Refitting a nanobody against a mixed greasy and acidic loop on an AsnC-family regulator

The difficulty with this site is that it asks for two kinds of chemistry within a few residues of each other. One part is a greasy patch that rewards hydrophobic side chains, and right beside it are acidic residues and exposed loop backbone that call for charge and hydrogen bonds. A binder has to serve both without letting one spoil the other. The target is a transcriptional regulator of the AsnC family from Actinomycetota, and the sequence below may be only one domain of it. The binder is a nanobody, numbered here simply by position along the chain. Everything said about structure or binding here is a model's reasonable estimate, and none of it was measured at the bench.

Target sequence: MITAIVLINANVHRIPETAQAVANIEGVTEVYSCAGDIDLIAKLRVREHDQIAEVVTEKINRIDGVANTSTHIAFREYASSDVDAGFDIGN

Starting nanobody: EVQLVESGGGLVQPGGSLRLSCAASGRISSLRAIGWFRQAPGQEREFVALIRPRIDRLDYSDSAKGRFTISRDNAKNTVYLQMNSLKPEDTGVYFCAAMGDFHESFNYWGQGTQVTVSS

The predicted pose of the binder on its target:
Amino acid sequence: MITAIVLINANVHRIPETAQAVANIEGVTEVYSCAGDIDLIAKLRVREHDQIAEVVTEKINRIDGVANTSTHIAFREYASSDVDAGFDIGN
Amino acid sequence: EVQLVESGGGLVQPGGSLRLSCAASGRISSLRAIGWFRQAPGQEREFVALIRPRIDRLDYSDSAKGRFTISRDNAKNTVYLQMNSLKPEDTGVYFCAAMGDFHESFNYWGQGTQVTVSS
């Protein structure tokens, strides 16, 4: 599986609609509505690299509320080795 | 808290022009977005145009593109909507609205100014 992070600038008058439309696309696993200069951040997981371009170009970019996108293909995901222990062991 | 005060509305003939102003009490550069919505009688409020001040981006509705221009004057802390080639369907109450940094919807609204396009 290949992971990509897509930074999205939206037409901000339509953020909830736009975020949900992005989240409904096959291959999009998470969408976050953000403060700051980036409006939405989407996480993609697909089998092949050419599917990233397909999802971005043919699906995300065609959503009426999406102004522009920036795609970042992930080499590797890193997670804290003690994430599950954070509530009680980290004290 | 941001206060928004609109002015410049009025009665105009089809094909005419109006310039709306929105004076803001807070710095426009600190807003996520500021712009204009309108509401015709019996219709829902609809987006017209906005500025993204920090990224210098302008966004227009399809009905506004080519006829309306949004701009700002930082010295006066004021946003303008220049409306040209006005049509009867442009009639409505025009609201200035702003979105703060930690909001995903417009959370500051002016009282509105009436624009009427008729013979």
């Amino acid at each position: 599986m290949i992971t990509a992070i897509v930074l999205i600038n939206a037409n901000v008058h339509r953020i909830p609609e736009t975020a949900q439309a992005v989240a409904n696309i096959e291959g999009v696993t998470e969408v976050y509505s953000c403060a700051g200069d980036i409006d939405l951040i989407a996480k993609l997981r697909v089998r092949e690299h050419d599917q990233i371009a397909e999802v971005v170009t043919e699906k995300i970019n065609r959503i009426d509320g999406v102004a522009n996108t920036s795609t970042h293909i992930a080499f590797r995901e890193y997670a804290s080795s003690d994430v599950d222990a954070g509530f009680d062991i980290g004290n | 808290e941001v206060q928004l005060v609109e002015s410049g509305g009025g009665l105009v003939q089809p094909g005419g022009s109006l310039r709306l102003s929105c004076a803001a009490s807070g710095r426009i550069s600190s807003l996520r977005a500021i712009g204009w919505f309108r509401q015709a009688p019996g219709q829902e409020r609809e987006f017209v145009a906005l500025i993204r001040p920090r990224i210098d981006r302008l966004d227009y509705s399809d009905s506004a593109k080519g006829r309306f221009t949004i701009s700002r004057d930082n010295a006066k802390n004021t946003v303008y909507l220049q409306m040209n080639s006005l049509k009867p369907e442009d009639t409505g109450v025009y609201f200035c609205a702003a979105m703060g940094d930690f909001h995903e919807s417009f959370n500051y609204w002016g009282q509105g100014t009436q624009v009427t396009v008729s013979s």

On the target, V12, I15 and P16 form the greasy part, with N11 and H13 next to them. D37 and D39 supply the negative charge, S33 offers a polar side chain, and the loop from C34 to G36 exposes its backbone. In the starting model, the binder's R32 (CDR1) and R52 (CDR2) both formed salt bridges with D39, and R54 (CDR2) formed one with D37. The binder's L50 (CDR2), M99 and F106 (both CDR3) lay against V12, F102 (CDR3) covered A35, and E104 (CDR3) sat by I15 with a hydrogen bond to S33. Two framework residues, F37 and F47, rested on H13. Each step below was compared with the best design so far, which I call the parent.

Step 1 combined R32N in CDR1 with F106T in CDR3. The predicted effect was strongly negative, so the parent stayed as it was. R32 had bridged to D39 and hydrogen-bonded to the backbone of C34, while F106 had covered V12 and H13. The model could no longer place the complex with any confidence, so there are no new contacts to read. A likely reason is that the pair gave up a positive charge facing an acid and an aromatic ring on the greasy patch, though the step can't say which loss mattered more.

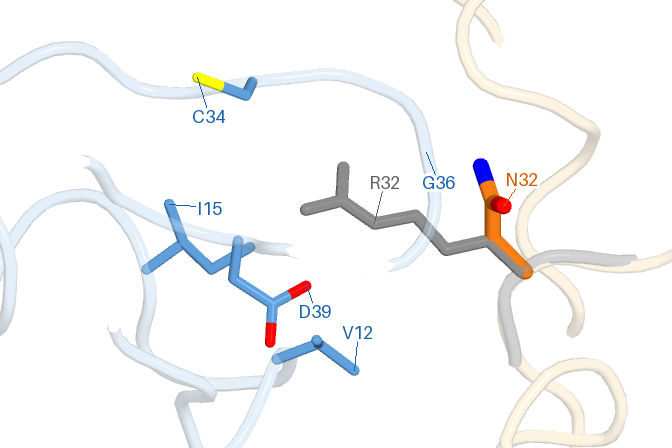
Close-up of R32N, laid onto the earlier design's pose, with the old side chain in gray, the new one in orange and target residues V12, I15, C34, G36 and D39 in blue. The close-ups each come from a single predicted structure, whose polar contacts are dashed; the text goes by what most predictions agree on, which may be fewer bonds.

Step 2 paired R52F in CDR2 with F102L in CDR3. The modelled interface deteriorated, and the parent was kept. F52 did find greasy company, lying against N11, V12 and H13, but R52's salt bridge with D39 was gone. L102 made only light contact with A35, which F102 had covered properly. The whole pose also shifted: R32 lost its hydrogen bond to the C34 backbone, and D59 picked up one to H13. My inference is that the extra hydrophobic contact did not pay for the lost charge pairing, but F102L muddies the reading.

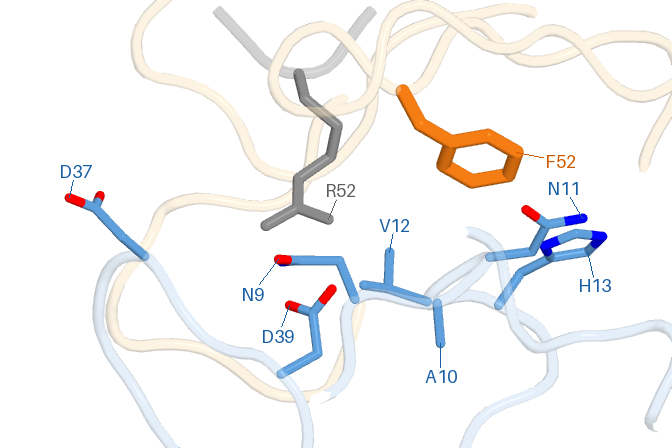
Close-up of R52F with target residues N9, A10, N11, V12, H13, D37 and D39.

Step 3 changed two CDR2 arginines at once, R52N and R54G. This was predicted to be very harmful, and the parent did not change. Before the step, R52 paired with D39 and touched V12, and R54 paired with D37. Afterwards the model gave no trustworthy placement. Two positive charges facing two acids had been removed together, which probably accounts for much of the drop, but their shares can't be separated.

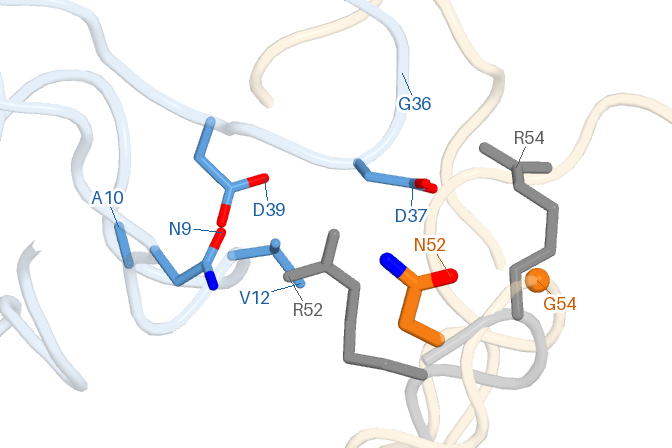
Close-up of R52N and R54G with target residues N9, A10, V12, G36, D37 and D39.

Step 4 joined A33L in CDR1 to R54Y in CDR2. The predicted effect was again strongly negative, and the parent carried on. A33 had only grazed V12, and R54 had held its salt bridge with D37. The new complex could not be modelled reliably, so what L33 and Y54 would touch is unknown. Tyrosine has no positive charge to offer D37, and leucine is much bulkier than alanine; either could be to blame.

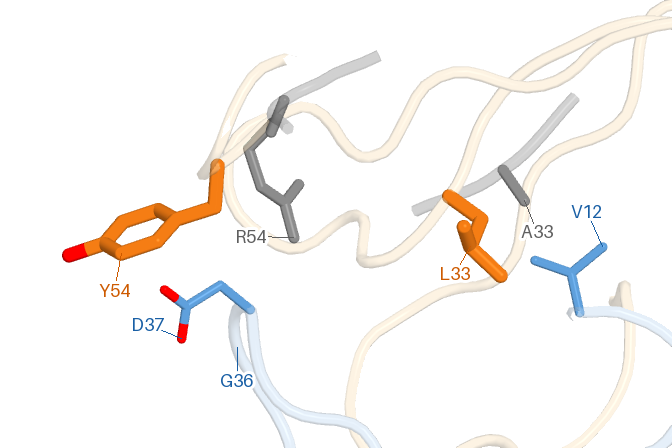
Close-up of R54Y and A33L with target residues V12, G36 and D37.

Step 5 brought together L50S in CDR2 and E104D in CDR3. The modelled interface improved, and the double mutant became the new parent. S50 kept only a light touch on V12, where L50 had lain firmly. D104 kept the hydrogen bond to S33 and the contact with I15, and added contact with P16. One plausible reading is that the shorter acid fitted this corner better, but the two mutations were never separated, so neither can claim the gain.

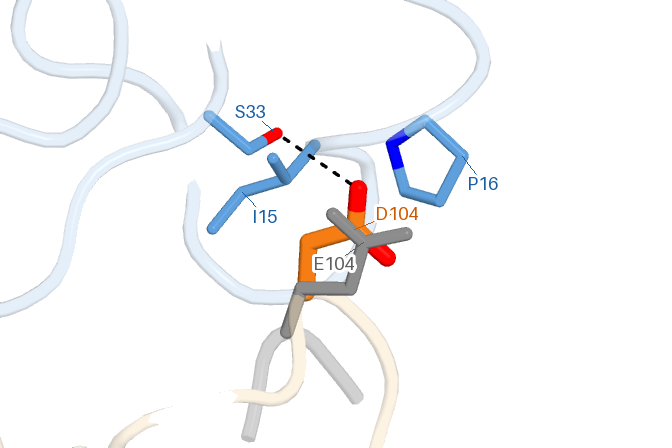
Close-up of E104D with target residues I15, P16 and S33.

Step 6 put two prolines into CDR3, D101P and D104P. The predicted effect was negative, so the step 5 design remained the parent. D101 had brushed A35 and G36, and P101 reached only A35. At 104 the hydrogen bond to S33 disappeared, leaving faint contact with I15, P16 and S33, while M99 gained some contact with I15. Proline has no charged or polar side chain to replace aspartate's, which fits the lost hydrogen bond, though the pair can't be split.

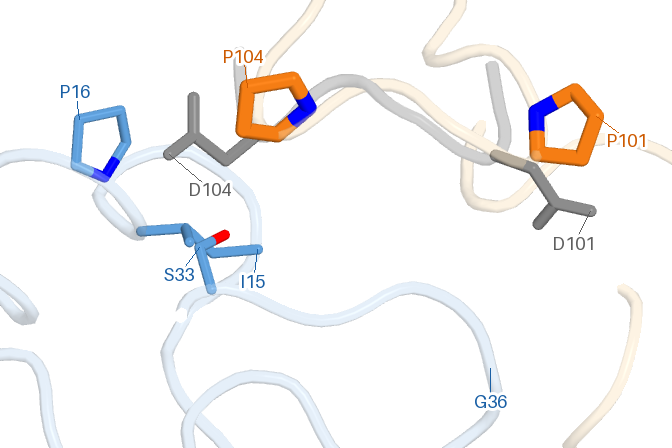
Close-up of D104P and D101P with target residues I15, P16, S33 and G36.

Step 7 made two modest CDR3 changes, M99L and S105T. Together they were predicted to be helpful, and this version became the parent. L99 touched V12 and I15 only lightly, where M99 had lain against V12. T105 now rested on P16, which S105 had merely brushed. Nearby, D101 settled against A35 and hydrogen-bonded to the backbone of G36, and R54 added contact with D37, while R32 lost its hydrogen bond to the C34 backbone. Threonine's extra methyl group may explain the better contact with P16, but the credit belongs to the pair.

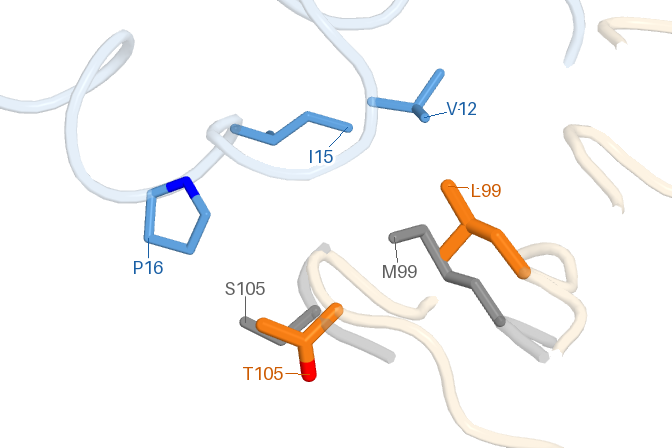
Close-up of M99L and S105T with target residues V12, I15 and P16.

Step 8 was a single mutation, R32Q. The modelled interface deteriorated, and the parent was retained. R32 had held a salt bridge with D39, whereas Q32 only skimmed C34, A35 and G36. R54 also lost its contact and salt bridge with D37, and D101 lost its hydrogen bond to the G36 backbone. Glutamine is polar but uncharged, so it could not replace the charge pairing with D39, and that is the simplest explanation.

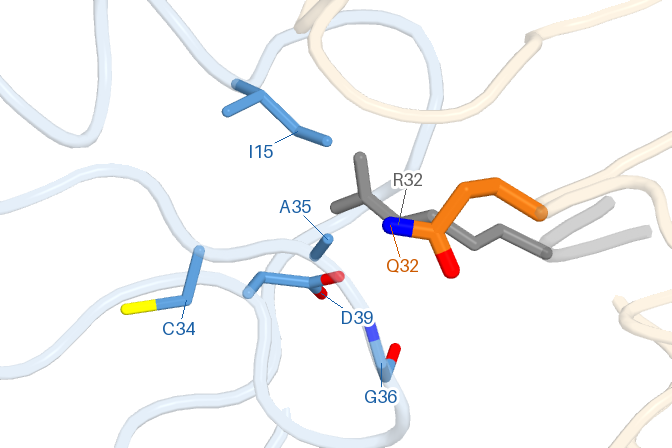
Close-up of R32Q with target residues I15, C34, A35, G36 and D39.

Step 9 tested D104W alone. It was predicted to be very harmful, and the parent stood. Despite its size, W104 made only glancing contact with I15, P16 and S33, and the hydrogen bond to S33 was gone. D101 also lost both its contact with A35 and its hydrogen bond to the G36 backbone. The likely problem is that a large aromatic side chain took the place of a small acid.

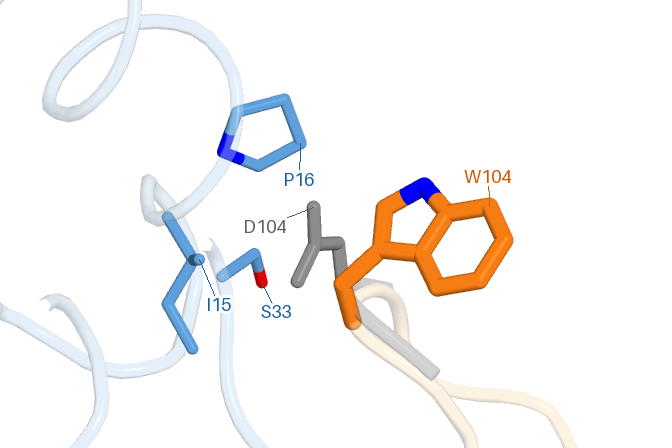
Close-up of D104W with target residues I15, P16 and S33.

Step 10 coupled T105N with F106T, side by side in CDR3. The predicted effect was strongly negative, and nothing was carried forward. T105 had rested on P16, and F106 on V12 and H13. The model found no dependable placement for the double mutant. Both changes made a greasy contact point smaller or more polar, a reasonable but unproven explanation for the drop.

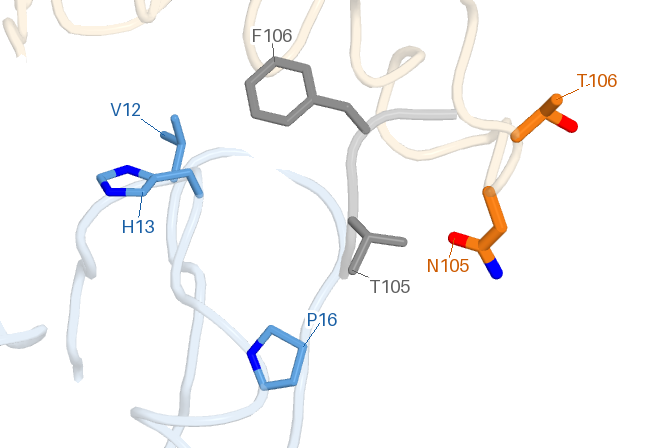
Close-up of F106T and T105N, laid onto the earlier design's pose, with target residues V12, H13 and P16.

Step 11 returned to position 104 with D104H. The modelled interface deteriorated, and the parent was unchanged. This one is instructive because H104 kept everything D104 had: contact with I15 and P16 and the hydrogen bond to S33. R32 even regained a hydrogen bond to the C34 backbone, though D101 lost its contacts with A35 and G36. The local contacts don't explain the result; the loss of aspartate's negative charge may be part of it.

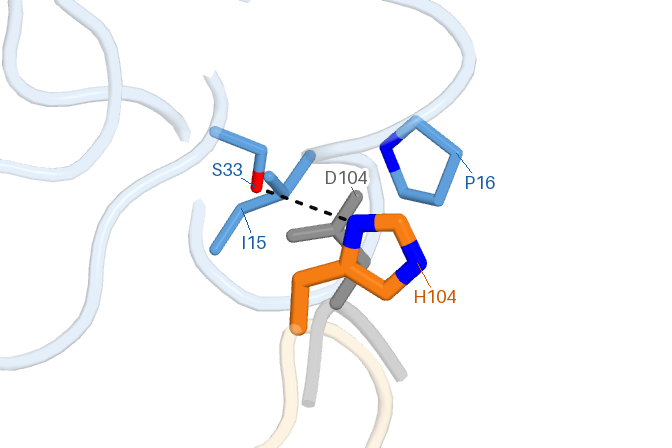
Close-up of D104H with target residues I15, P16 and S33.

Step 12 combined L99I and F102K in CDR3. The pair was predicted to be very harmful, so the parent remained in place. I99 actually lay more firmly against V12 than L99 had. K102, however, only grazed A35, where F102 had covered it. Further away, R54 lost its salt bridge with D37, and D101 let go of A35. Swapping an aromatic ring for a flexible charged chain is the more obvious suspect, but the step doesn't prove it.

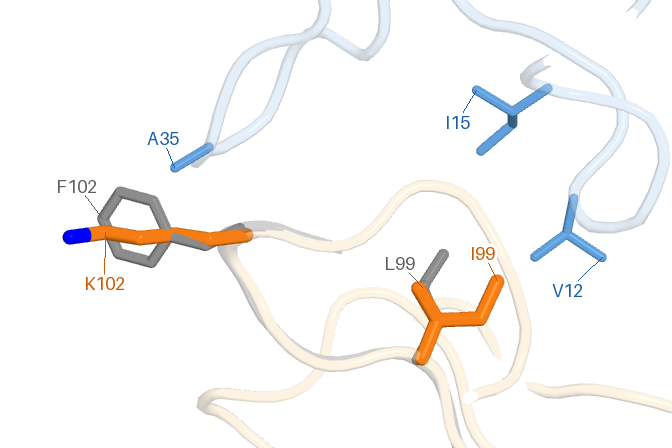
Close-up of L99I and F102K with target residues V12, I15 and A35.

Step 13 changed R52 by itself, to isoleucine (R52I). The predicted effect was negative, and the parent was kept. In the parent, R52 touched V12, paired with D39 and hydrogen-bonded to the backbone of A10. I52 kept only the V12 contact. R57 took over the hydrogen bond to A10, and L99 moved onto V12, but R54 gave up its salt bridge with D37 for a hydrogen bond to the G36 backbone. Isoleucine can serve the greasy side of this spot but not the acidic side, which probably explains the loss.

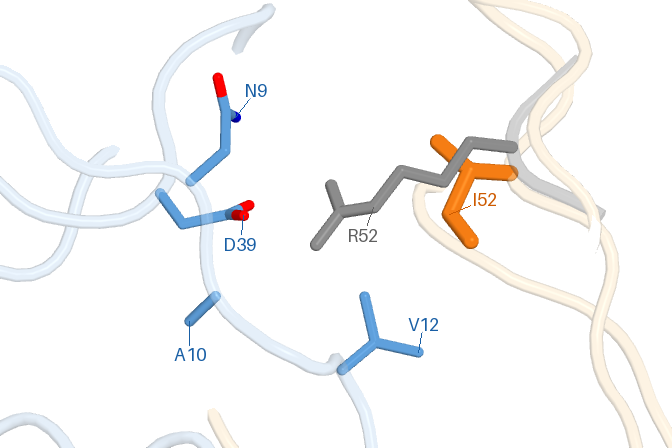
Close-up of R52I with target residues N9, A10, V12 and D39.

Step 14 introduced D104S and F106K together. The modelled interface deteriorated badly, and the parent survived again. D104 had been in contact with I15, P16 and S33, and F106 with V12 and H13. No believable pose came back, so the new contacts are unknown. The step removed a negative charge and also put a positive one where an aromatic ring had sat on a greasy patch. That may well be too much at once, and the blame can't be divided.

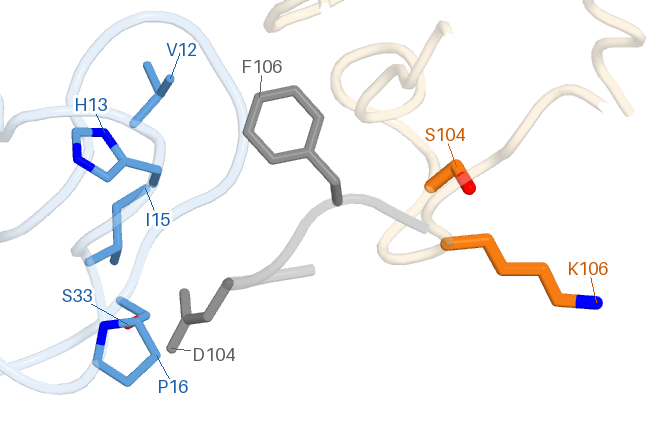
Close-up of D104S and F106K, laid onto the earlier design's pose, with target residues V12, H13, I15, P16 and S33.

Step 15 was R32K, a swap of one positive charge for another. It was predicted to be harmless, with no real difference either way, and the parent was left as it was. R32's salt bridge with D39 was no longer seen, but K32 hydrogen-bonded to the backbone of C34 instead. Compared with R32Q, this suggests that a positive charge near D39 matters more than the exact shape of the side chain carrying it.

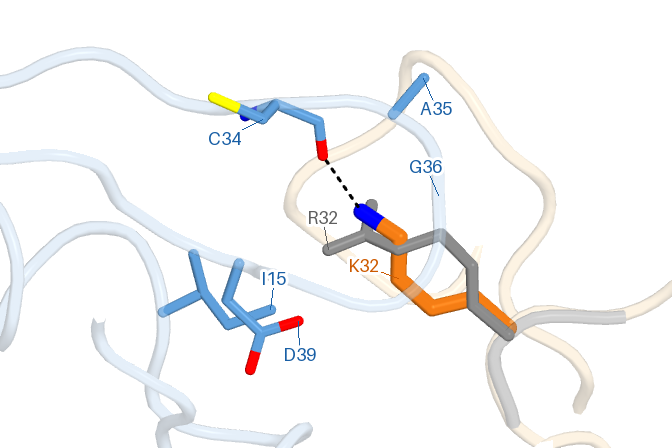
Close-up of R32K with target residues I15, C34, A35, G36 and D39.

Step 16 was D59L, at the far end of CDR2. The predicted effect was positive, and D59L joined the parent. In the parent, D59 had no lasting contact with the target, while L59 lay against N11. Because this was a single mutation, the gain is its own. The likely reason is simply that a side chain doing little at the interface was replaced by one that makes contact.

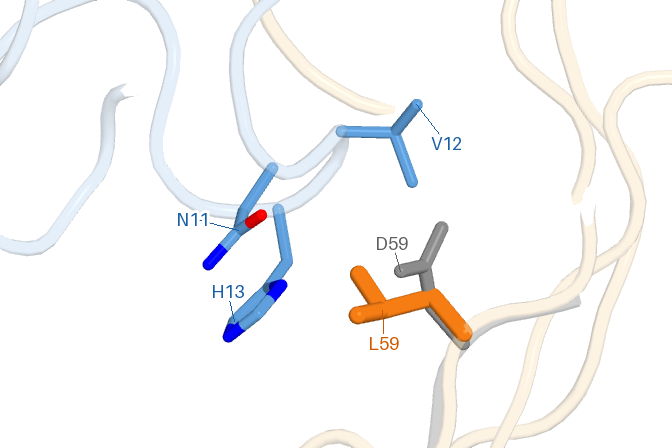
Close-up of D59L with target residues N11, V12 and H13.

Step 17 paired D104H with F106V. The pair was predicted to be very harmful, and the parent held. H104 now only skimmed I15, P16 and S33, without the hydrogen bond, and V106 touched V12 lightly and lost H13. F47 and L99 gained contact with V12, but R52 lost its own, and D101 came off A35. Valine is smaller than phenylalanine and not aromatic, which fits the thinner coverage. D104H had already looked harmful alone in an earlier parent, so F106V can't take all the blame.

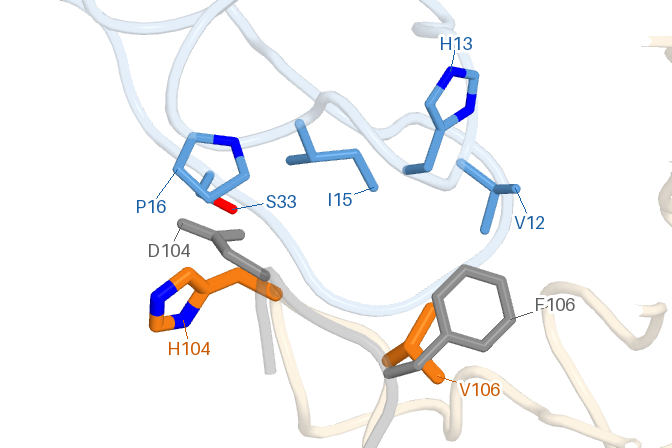
Close-up of D104H and F106V with target residues V12, H13, I15, P16 and S33.

Step 18 combined R54Y in CDR2 with D104E in CDR3. The modelled interface deteriorated, and neither mutation was adopted. Y54 still lay against D37 but without the salt bridge. E104 touched I15, P16 and S33 but no longer hydrogen-bonded to S33, while R32 gained a hydrogen bond to the C34 backbone. Losing the charge pairing at 54 is a sensible explanation, with the longer acid at 104 as a possible contributor.

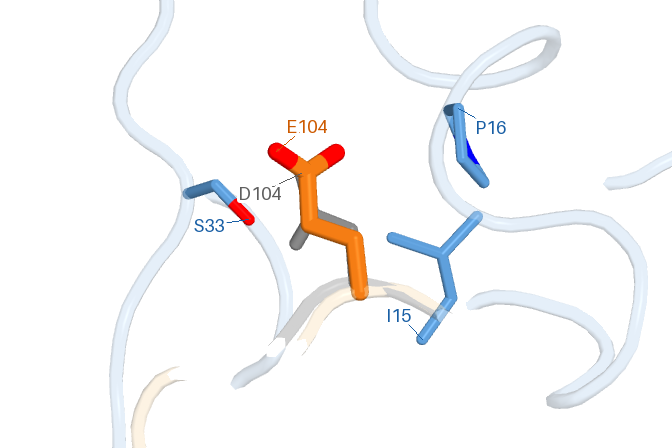
Close-up of D104E with target residues I15, P16 and S33.

The best design overall was therefore the parent set at step 16, carrying L50S, D59L, M99L, E104D and S105T. It was predicted to be far better than the starting nanobody, with a confidently modelled interface.

Final nanobody: EVQLVESGGGLVQPGGSLRLSCAASGRISSLRAIGWFRQAPGQEREFVASIRPRIDRLLYSDSAKGRFTISRDNAKNTVYLQMNSLKPEDTGVYFCAALGDFHDTFNYWGQGTQVTVSS

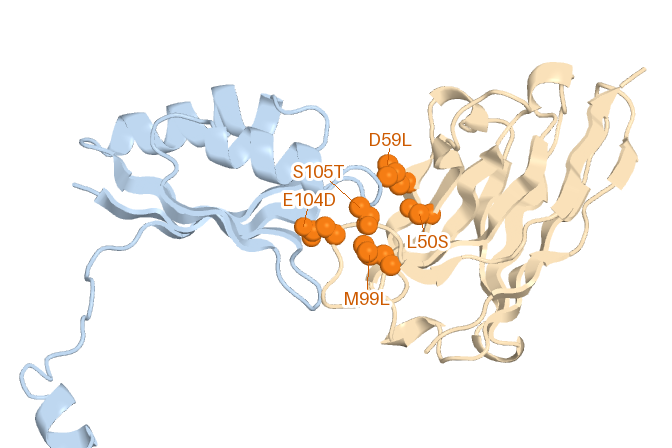
The whole final complex, with the target in pale blue, the binder in pale orange and the side chains that differ from the start shown as orange spheres.

So what does this target want from a binder? For the acidic side, the predictions favor positive charge. At 32, arginine and lysine came out level, while glutamine alone was worse. At 52, arginine does double duty on V12 and D39, and isoleucine alone was worse even though it kept the greasy half. At 54, arginine facing D37 looks right, since every design without it fell, but each of those carried a second mutation.

For the greasy side, they favor keeping the aromatic rings at 106, over V12 and H13, and at 102, over A35. Every replacement there came in a losing pair, so this advice is sensible rather than proven. Threonine at 105 and leucine at 99 arrived together in a winning pair and are best kept together. Leucine at 59, resting on N11, has the cleanest support of the accepted changes.

Position 104 is the fussy one. It favors a small acid that can reach S33 while sitting beside I15 and P16. Tryptophan and histidine each did worse alone, and histidine did so with its local contacts intact, a reminder that a tidy contact list is no guarantee. In short, avoid neutralizing the arginines, avoid bulk at 104, and be wary of shrinking or charging the aromatic positions.